Interviewer: The target is a SpoIIAA-like protein from Pontibacter: MLIENNFIRLEYDPTKDILYFQWPDFYEYAVPELRYILKNVTDTIKSYDIKYLIIDARSSVIALSDTEYADVTTEFSKDIASTRLIKSARIIGDVTAREQQVQAIRAKAGMTLETRSFHLPEEAVAWFQSDKA

The starting design is a 78-residue minibinder: MKELLKEIKEFLKEISKIPKERLEMHWKAAFEIIEEGGPLENLLKHLQKIWEILDEKEGEYKDRLEKIIEKLKEEIAQ

The predicted pose of the binder on its target:
Amino acid sequence: MLIENNFIRLEYDPTKDILYFQWPDFYEYAVPELRYILKNVTDTIKSYDIKYLIIDARSSVIALSDTEYADVTTEFSKDIASTRLIKSARIIGDVTAREQQVQAIRAKAGMTLETRSFHLPEEAVAWFQSDKA
Amino acid sequence: MKELLKEIKEFLKEISKIPKERLEMHWKAAFEIIEEGGPLENLLKHLQKIWEILDEKEGEYKDRLEKIIEKLKEEIAQ
Repeated sequence: MLIENNFIRLEYDPTKDILYFQWPDFYEYAVPELRYILKNVTDTIKSYDIKYLIIDARSSVIALSDTEYADVTTEFSKDIASTRLIKSARIIGDVTAREQQVQAIRAKAGMTLETRSFHLPEEAVAWFQSDKA
Repeated sequence: MKELLKEIKEFLKEISKIPKERLEMHWKAAFEIIEEGGPLENLLKHLQKIWEILDEKEGEYKDRLEKIIEKLKEEIAQ
């Protein structure tokens, strides 16, 4: 199912209960746009009572300072803690300083939500489906 | 089970005529789960969300949906 607005395209698979979110590969985000996008993701998770999230960051370009990125990421982590999300996966190309920063923030936050990074969406789906194995 | 899924599809067709955006998200998801043979637990959660969204003006739909939800819970428990 396609969920769309001016900034973002979300795909929801009800049979697997997966929300897929892909960052545009040519877009620089200011903090207000990034917050709006992440709030929209959070609101969708709540509206559909979604258990699994994929964030595809393979092509994303984010022009934020380390402080700004940490603030936005912490806010998002707090927001998704109020949902019934079980697992969240990031799809990454290369391990970057930003990915290491995200991992450190998540580890420090002590989240009950399980998070992992993969290189391919199929790996994330297999990880979600292992809950039934 | 085929009879219950057919009953649910017929119910979803009727509520699809109600112009509530939040409702549309859930009946479309429920339709897809039925058509793709998805987990009944996922179907149940969307039906429960529809029940929460329907108000007293749609009370006959709420009553029918409660019975459908009860039947579906029994099927899941087996």

Where do they meet?

Designer: The binder's second and third helices face the target's Tyr12 to Asp17, which includes a Pro14-Thr15-Lys16 loop, and a neighbouring stretch from Ser47 to Lys51. Every structure and binding effect here is computed, not measured.

Interviewer: The binder's Asn42 hydrogen-bonds to the backbone of target Pro14 and Thr15. Its His46 hydrogen-bonds to target Tyr12 and rests against that residue and Tyr48. What does Asn42Arg/His46Arg do to engagement?

Designer: It probably weakens it greatly. No reliable bound arrangement emerges. Two long, positive side chains may suit these close contacts poorly, but neither can be blamed alone.

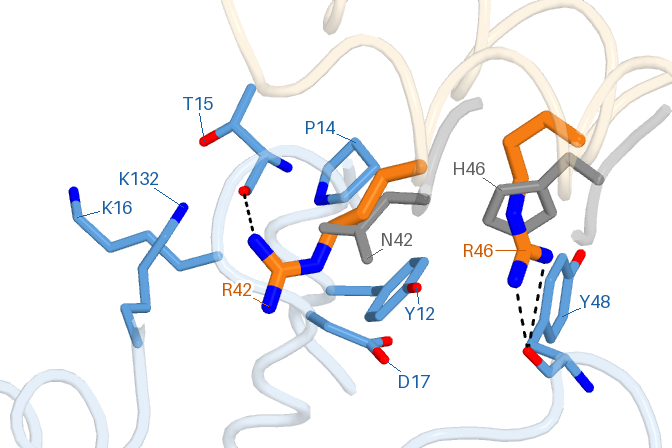
Asn42Arg/His46Arg near target Tyr12, Pro14, Thr15 and Tyr48, with old side chains gray, new ones orange and target residues blue. Each close-up shows one of several predicted models, with close polar atoms joined by dashes; the text counts only contacts that most of the models share.

Interviewer: Binder Lys45 forms a salt bridge with target Asp17 and hydrogen-bonds to the backbone of Tyr48 and Asp49, though it lies near the positive Lys51. Lys45Tyr: keep, cut or indifferent?

Designer: Cut; predicted binding worsens. The binder's placement becomes uncertain, plausibly because tyrosine cannot replace a charged amine that serves both an acid and backbone oxygens.

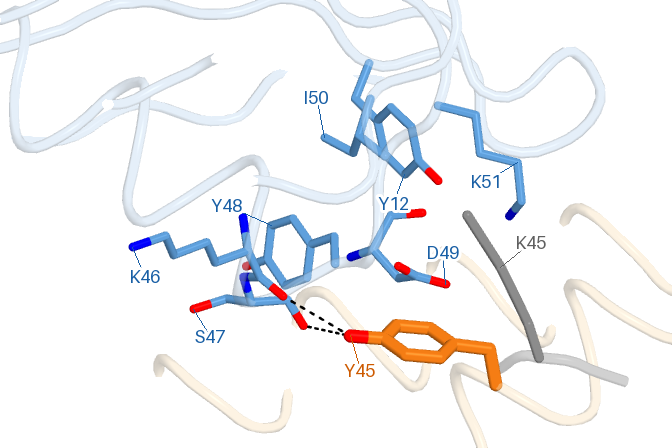
Lys45Tyr beside target Tyr48, Asp49 and Lys51.

Interviewer: Ala29, on the binder's second helix, sits against target Pro14. Should Ala29Ile bind worse than the current lead?

Designer: Yes, it is predicted to be far worse, with no dependable docking. A branched side chain may need more room than the proline leaves.

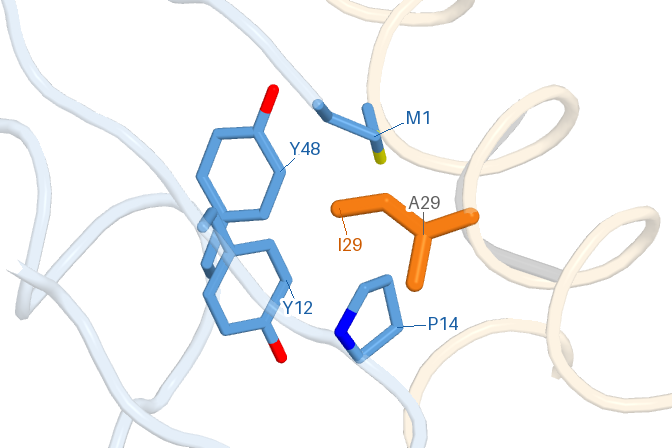
Ala29Ile overlaid on the earlier design's pose, near target Met1, Tyr12, Pro14 and Tyr48.

Interviewer: Binder Glu36 touches target Thr15, and Lys45 still has its salt bridge and backbone bonds. Is Glu36Asp/Lys45Gln a stronger or weaker candidate?

Designer: Weaker, the prediction suggests, and its position is unresolved. Losing the positive charge at 45 would fit the tyrosine result, but the shorter acid at 36 could also contribute.

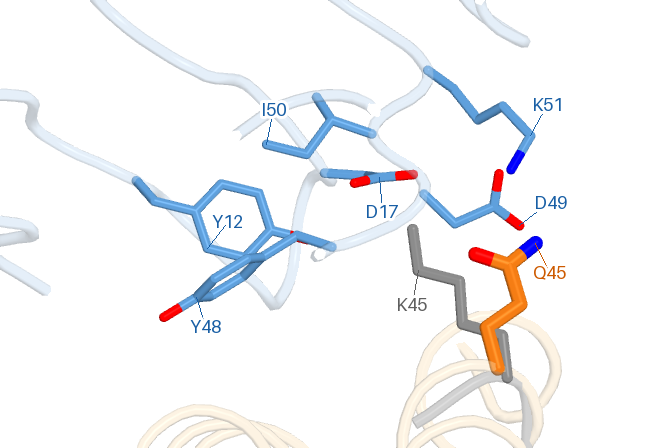
Lys45Gln beside target Asp17, Tyr48 and Asp49.

Interviewer: Back to binder Asn42 and its bonds to the target loop's backbone. Does Asn42Val improve affinity?

Designer: No, predicted affinity drops, and no convincing complex forms in the model. Valine's side chain cannot make those hydrogen bonds and may be too short to offer anything in return. The starting design remains the lead.

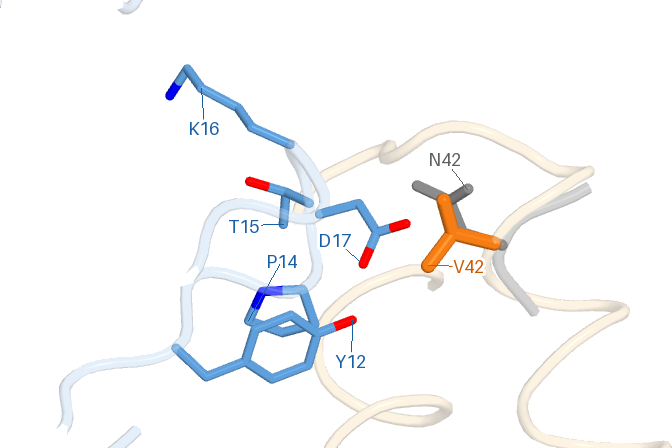
Asn42Val near target Pro14, Thr15 and Asp17.

Interviewer: Binder Glu32 lies against target Pro14, close to the similarly charged Asp13. Pair a change there with another at the loop-bonding Asn42: should Glu32Gln/Asn42Phe be avoided?

Designer: No, it boosts predicted binding and becomes the current lead. Gln32 keeps the proline contact without the negative charge, although binder Glu36 now sits near Asp13. Phe42 trades the hydrogen bonds for packing against target Thr15, Lys16, Asp17 and Lys132. Less repulsion and a broad ring could both help, and this pair doesn't separate them.

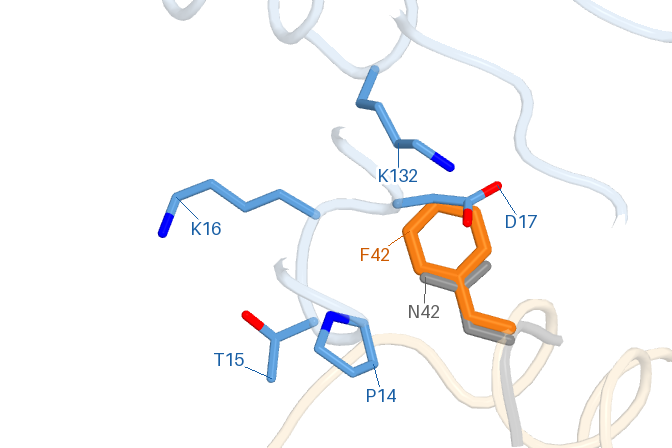
Asn42Phe among target Thr15, Lys16, Asp17 and Lys132.

Interviewer: Lys49, on the binder's third helix, only grazes the target's Asp49. What follows from Lys49His?

Designer: Probably stronger engagement, so it joins the lead. His49 rests against the aspartate and hydrogen-bonds to it. A compact ring may hold a bonding group in place better than a flexible lysine, whatever the appeal of opposite charges.

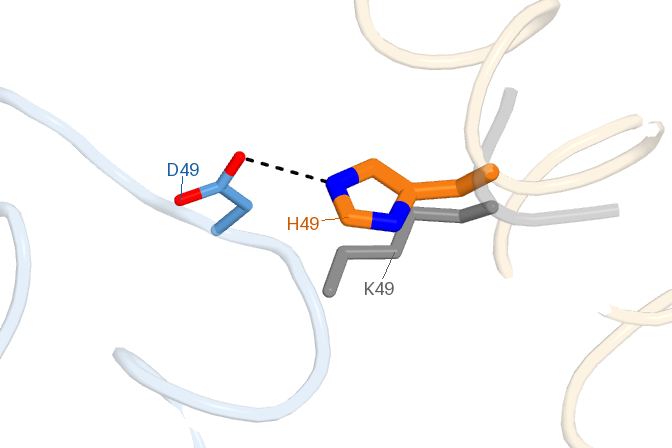
Binder substitution Lys49His beside target Asp49.

Interviewer: Binder Ile33 also leans on target Pro14. What's your call on Ile33Leu?

Designer: Cut; modelled binding worsens sharply. Leucine still touches Pro14 and even reaches Thr15, so the contacts don't explain the loss. Isoleucine's particular branching may matter.

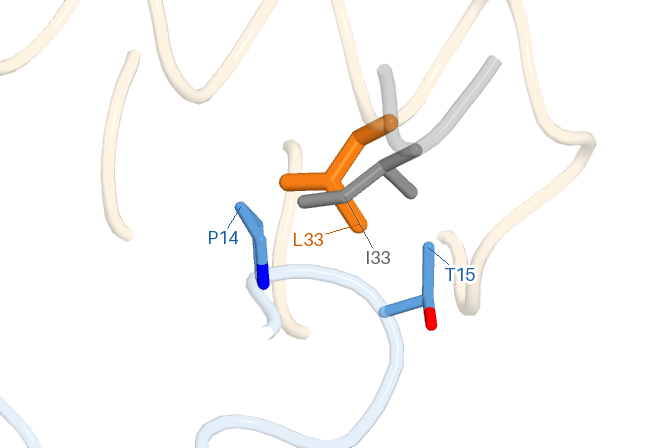
Ile33Leu beside target Pro14 and Thr15.

Interviewer: Binder Phe42 covers target Thr15, Lys16 and Asp17. Would Phe42Gln bind worse than the current lead?

Designer: Yes, worse in the prediction. Gln42 hydrogen-bonds to the backbone of Pro14 but packs against only Asp17. Elsewhere, binder Glu36 gains a hydrogen bond to Thr15, and binder Pro39 settles against that threonine. These gains apparently don't make up for the ring's broad contact.

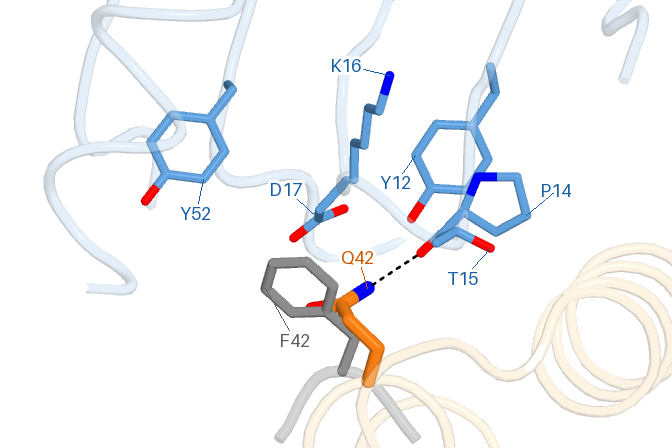
Phe42Gln near target Pro14, Thr15, Lys16 and Asp17.

Interviewer: Binder Gln32 touches target Pro14. Would Gln32Phe make a stronger or weaker candidate?

Designer: Much weaker, going by the model. The ring meets both Pro14 and Thr15, and binder Glu36 is no longer close to Asp13. That sounds favorable, so the contacts leave the drop unexplained.

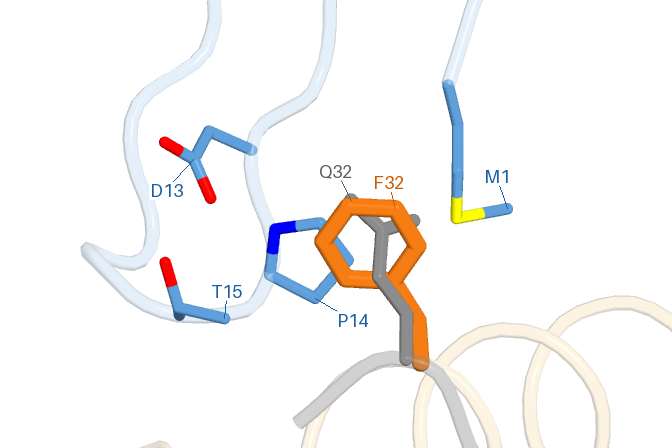
Gln32Phe near target Asp13, Pro14 and Thr15.

Interviewer: Binder Ala29 sits on target Pro14, while Glu36 touches Thr15 near the negative Asp13. Does Ala29Glu/Glu36Arg improve affinity?

Designer: No, expected affinity falls steeply, and the binder finds no trustworthy placement. Crowding at 29 would agree with the isoleucine result, but the arginine's effect can't be separated out.

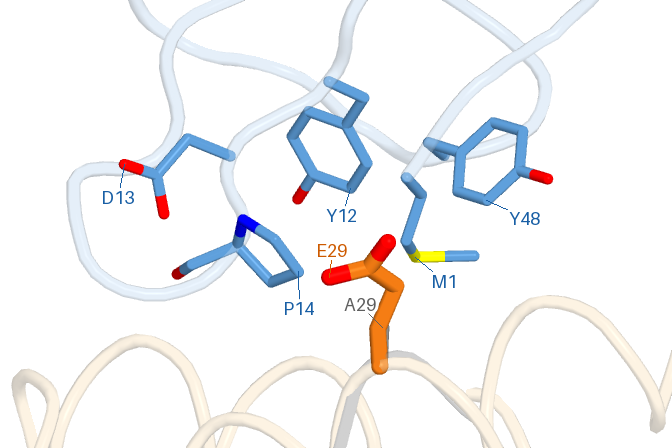
Ala29Glu overlaid on the earlier design's pose, near target Tyr12, Asp13, Pro14 and Tyr48.

Interviewer: Pro39, in the loop between the binder's second and third helices, makes only glancing contact with target Thr15 and Lys132. Should Pro39Glu be avoided?

Designer: No, computed binding improves, and this becomes the current lead. Glu39 packs against Lys132, and its backbone hydrogen-bonds to the backbone of Thr15. Proline lacks a backbone NH and restricts the chain's shape, so replacing it may be what allows that bond.

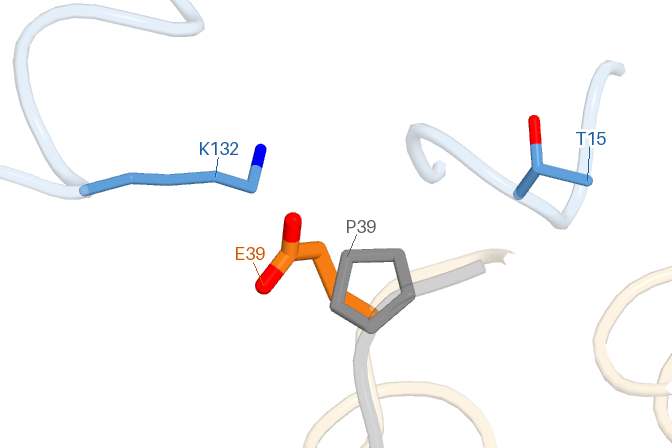
Pro39Glu beside target Thr15 and Lys132.

Interviewer: In this lead, binder Phe42 contacts target Tyr52 as well as Thr15, Lys16 and Asp17. How does Phe42Leu affect engagement?

Designer: It probably weakens it a great deal. Leucine retains only Lys16 and Asp17, and binder Glu39 loses its backbone bond to Thr15. The larger ring seems to support the neighbouring loop contact too.

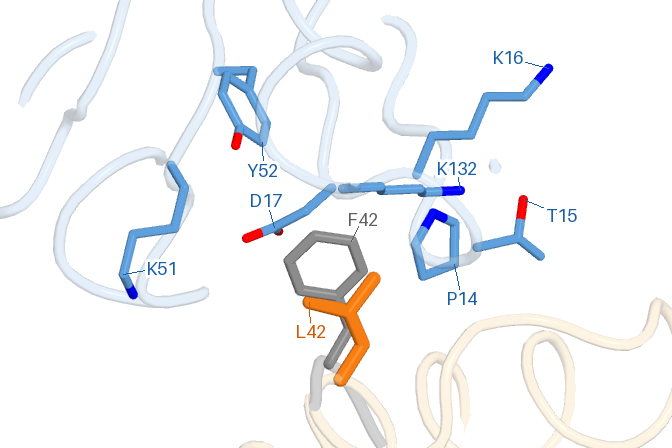
Phe42Leu near target Thr15, Lys16, Asp17 and Tyr52.

Interviewer: Take the same ring with the same target partners. Phe42Met: keep, cut or indifferent?

Designer: Cut; predicted binding is far worse, with no credible bound arrangement. Methionine is hydrophobic but flexible. Together with leucine and glutamine, it suggests this surface prefers a flat, rigid side chain.

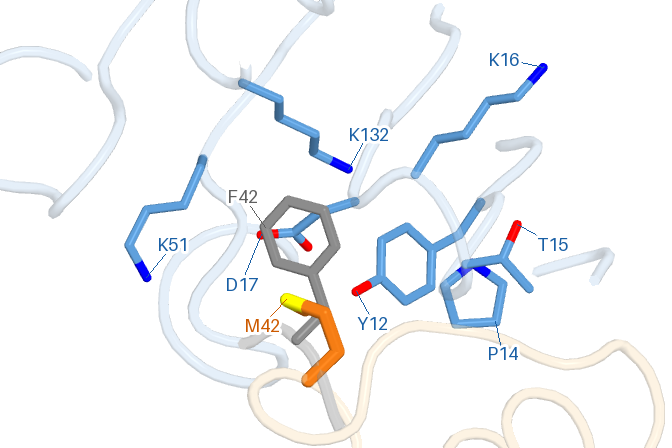
Phe42Met near target Thr15, Lys16 and Asp17.

Interviewer: Binder Glu36 still touches target Thr15 and lies near Asp13. Should Glu36Gln bind worse than the current lead?

Designer: No, it is predicted to bind about the same, so Glu36 stays. Glutamine removes the charge but only brushes Thr15. The two effects may cancel, or neither may matter much.

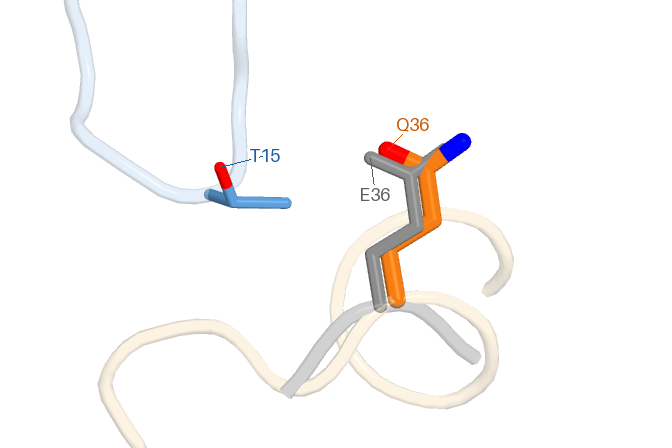
Glu36Gln beside target Thr15.

Interviewer: Binder Gln32 and Ile33 both rest on target Pro14. Is Gln32Glu/Ile33Gln stronger or weaker?

Designer: Far weaker, the model suggests. Both still touch Pro14, and Glu32 adds packing and a backbone hydrogen bond with target Met1. Binder Glu36 is no longer near Asp13, while Phe42 loses its contact with Thr15. The restored charge or the loss of a hydrophobic partner for the proline could be responsible, but neither is isolated.

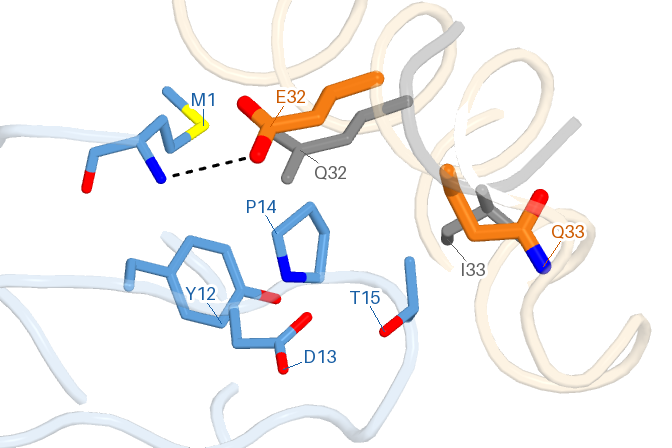
Gln32Glu/Ile33Gln near target Met1, Asp13 and Pro14.

Interviewer: Binder Glu39 has its backbone bond to target Thr15 and its side chain against Lys132. Does Glu39Asp improve affinity?

Designer: No, predicted affinity holds about steady, and Glu39 stays. Aspartate keeps the backbone bond and forms a salt bridge with Lys132, while binder Phe42 loses touch with Thr15. The shared backbone bond may matter more than the acid's length.

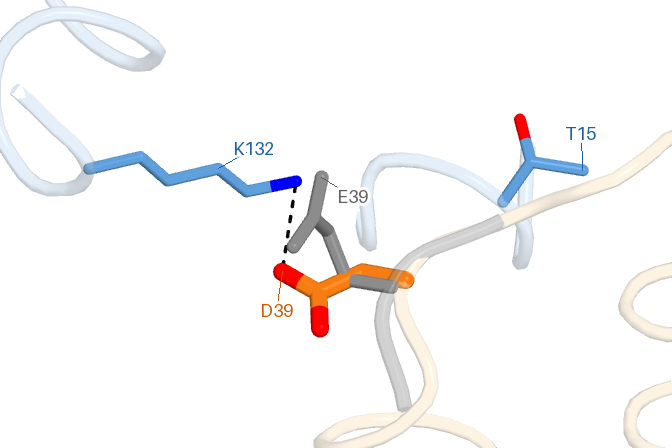
Glu39Asp beside target Thr15 and Lys132.

Interviewer: Which design comes out best overall?

Designer: The one carrying Glu32Gln/Pro39Glu/Asn42Phe/Lys49His. It is predicted to bind far better than the start, with a confidently modelled interface.

Its sequence is: MKELLKEIKEFLKEISKIPKERLEMHWKAAFQIIEEGGELEFLLKHLQHIWEILDEKEGEYKDRLEKIIEKLKEEIAQ

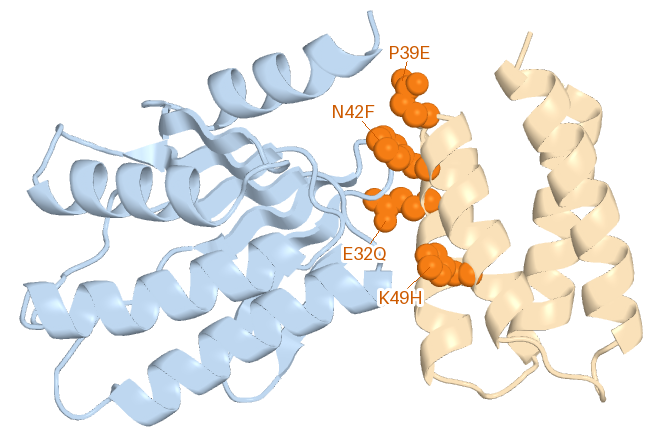
The final complex, with the target pale blue, the binder pale orange and side chains that differ from the start as orange spheres.

Interviewer: What does this target want from a binder?

Designer: The predictions favor a close fit around the target's Pro14 loop. On the binder, that means a small alanine at 29, isoleucine at 33 and glutamine at 32, though glutamine's advantage over glutamate is never isolated. They favor phenylalanine at 42, spread across target Thr15 to Asp17 and Tyr52. At 39, either acid serves in place of proline, with its backbone bonded to target Thr15. Position 36 accepts glutamate or glutamine.

Along the rest of the site, they favor binder Lys45 for the target's Asp17 and nearby backbone oxygens, and binder His49 for the target's Asp49. The binder's His46 holds target Tyr12, and its Met25 and His26 meet target Ser47 and Tyr48, though these three are never varied alone.

The predictions argue against bulk at 29, phenylalanine at 32, even the modest change to leucine at 33, non-aromatic replacements at 42 and loss of the charge at 45. Around this loop, extra contacts alone are no guarantee of better predicted binding.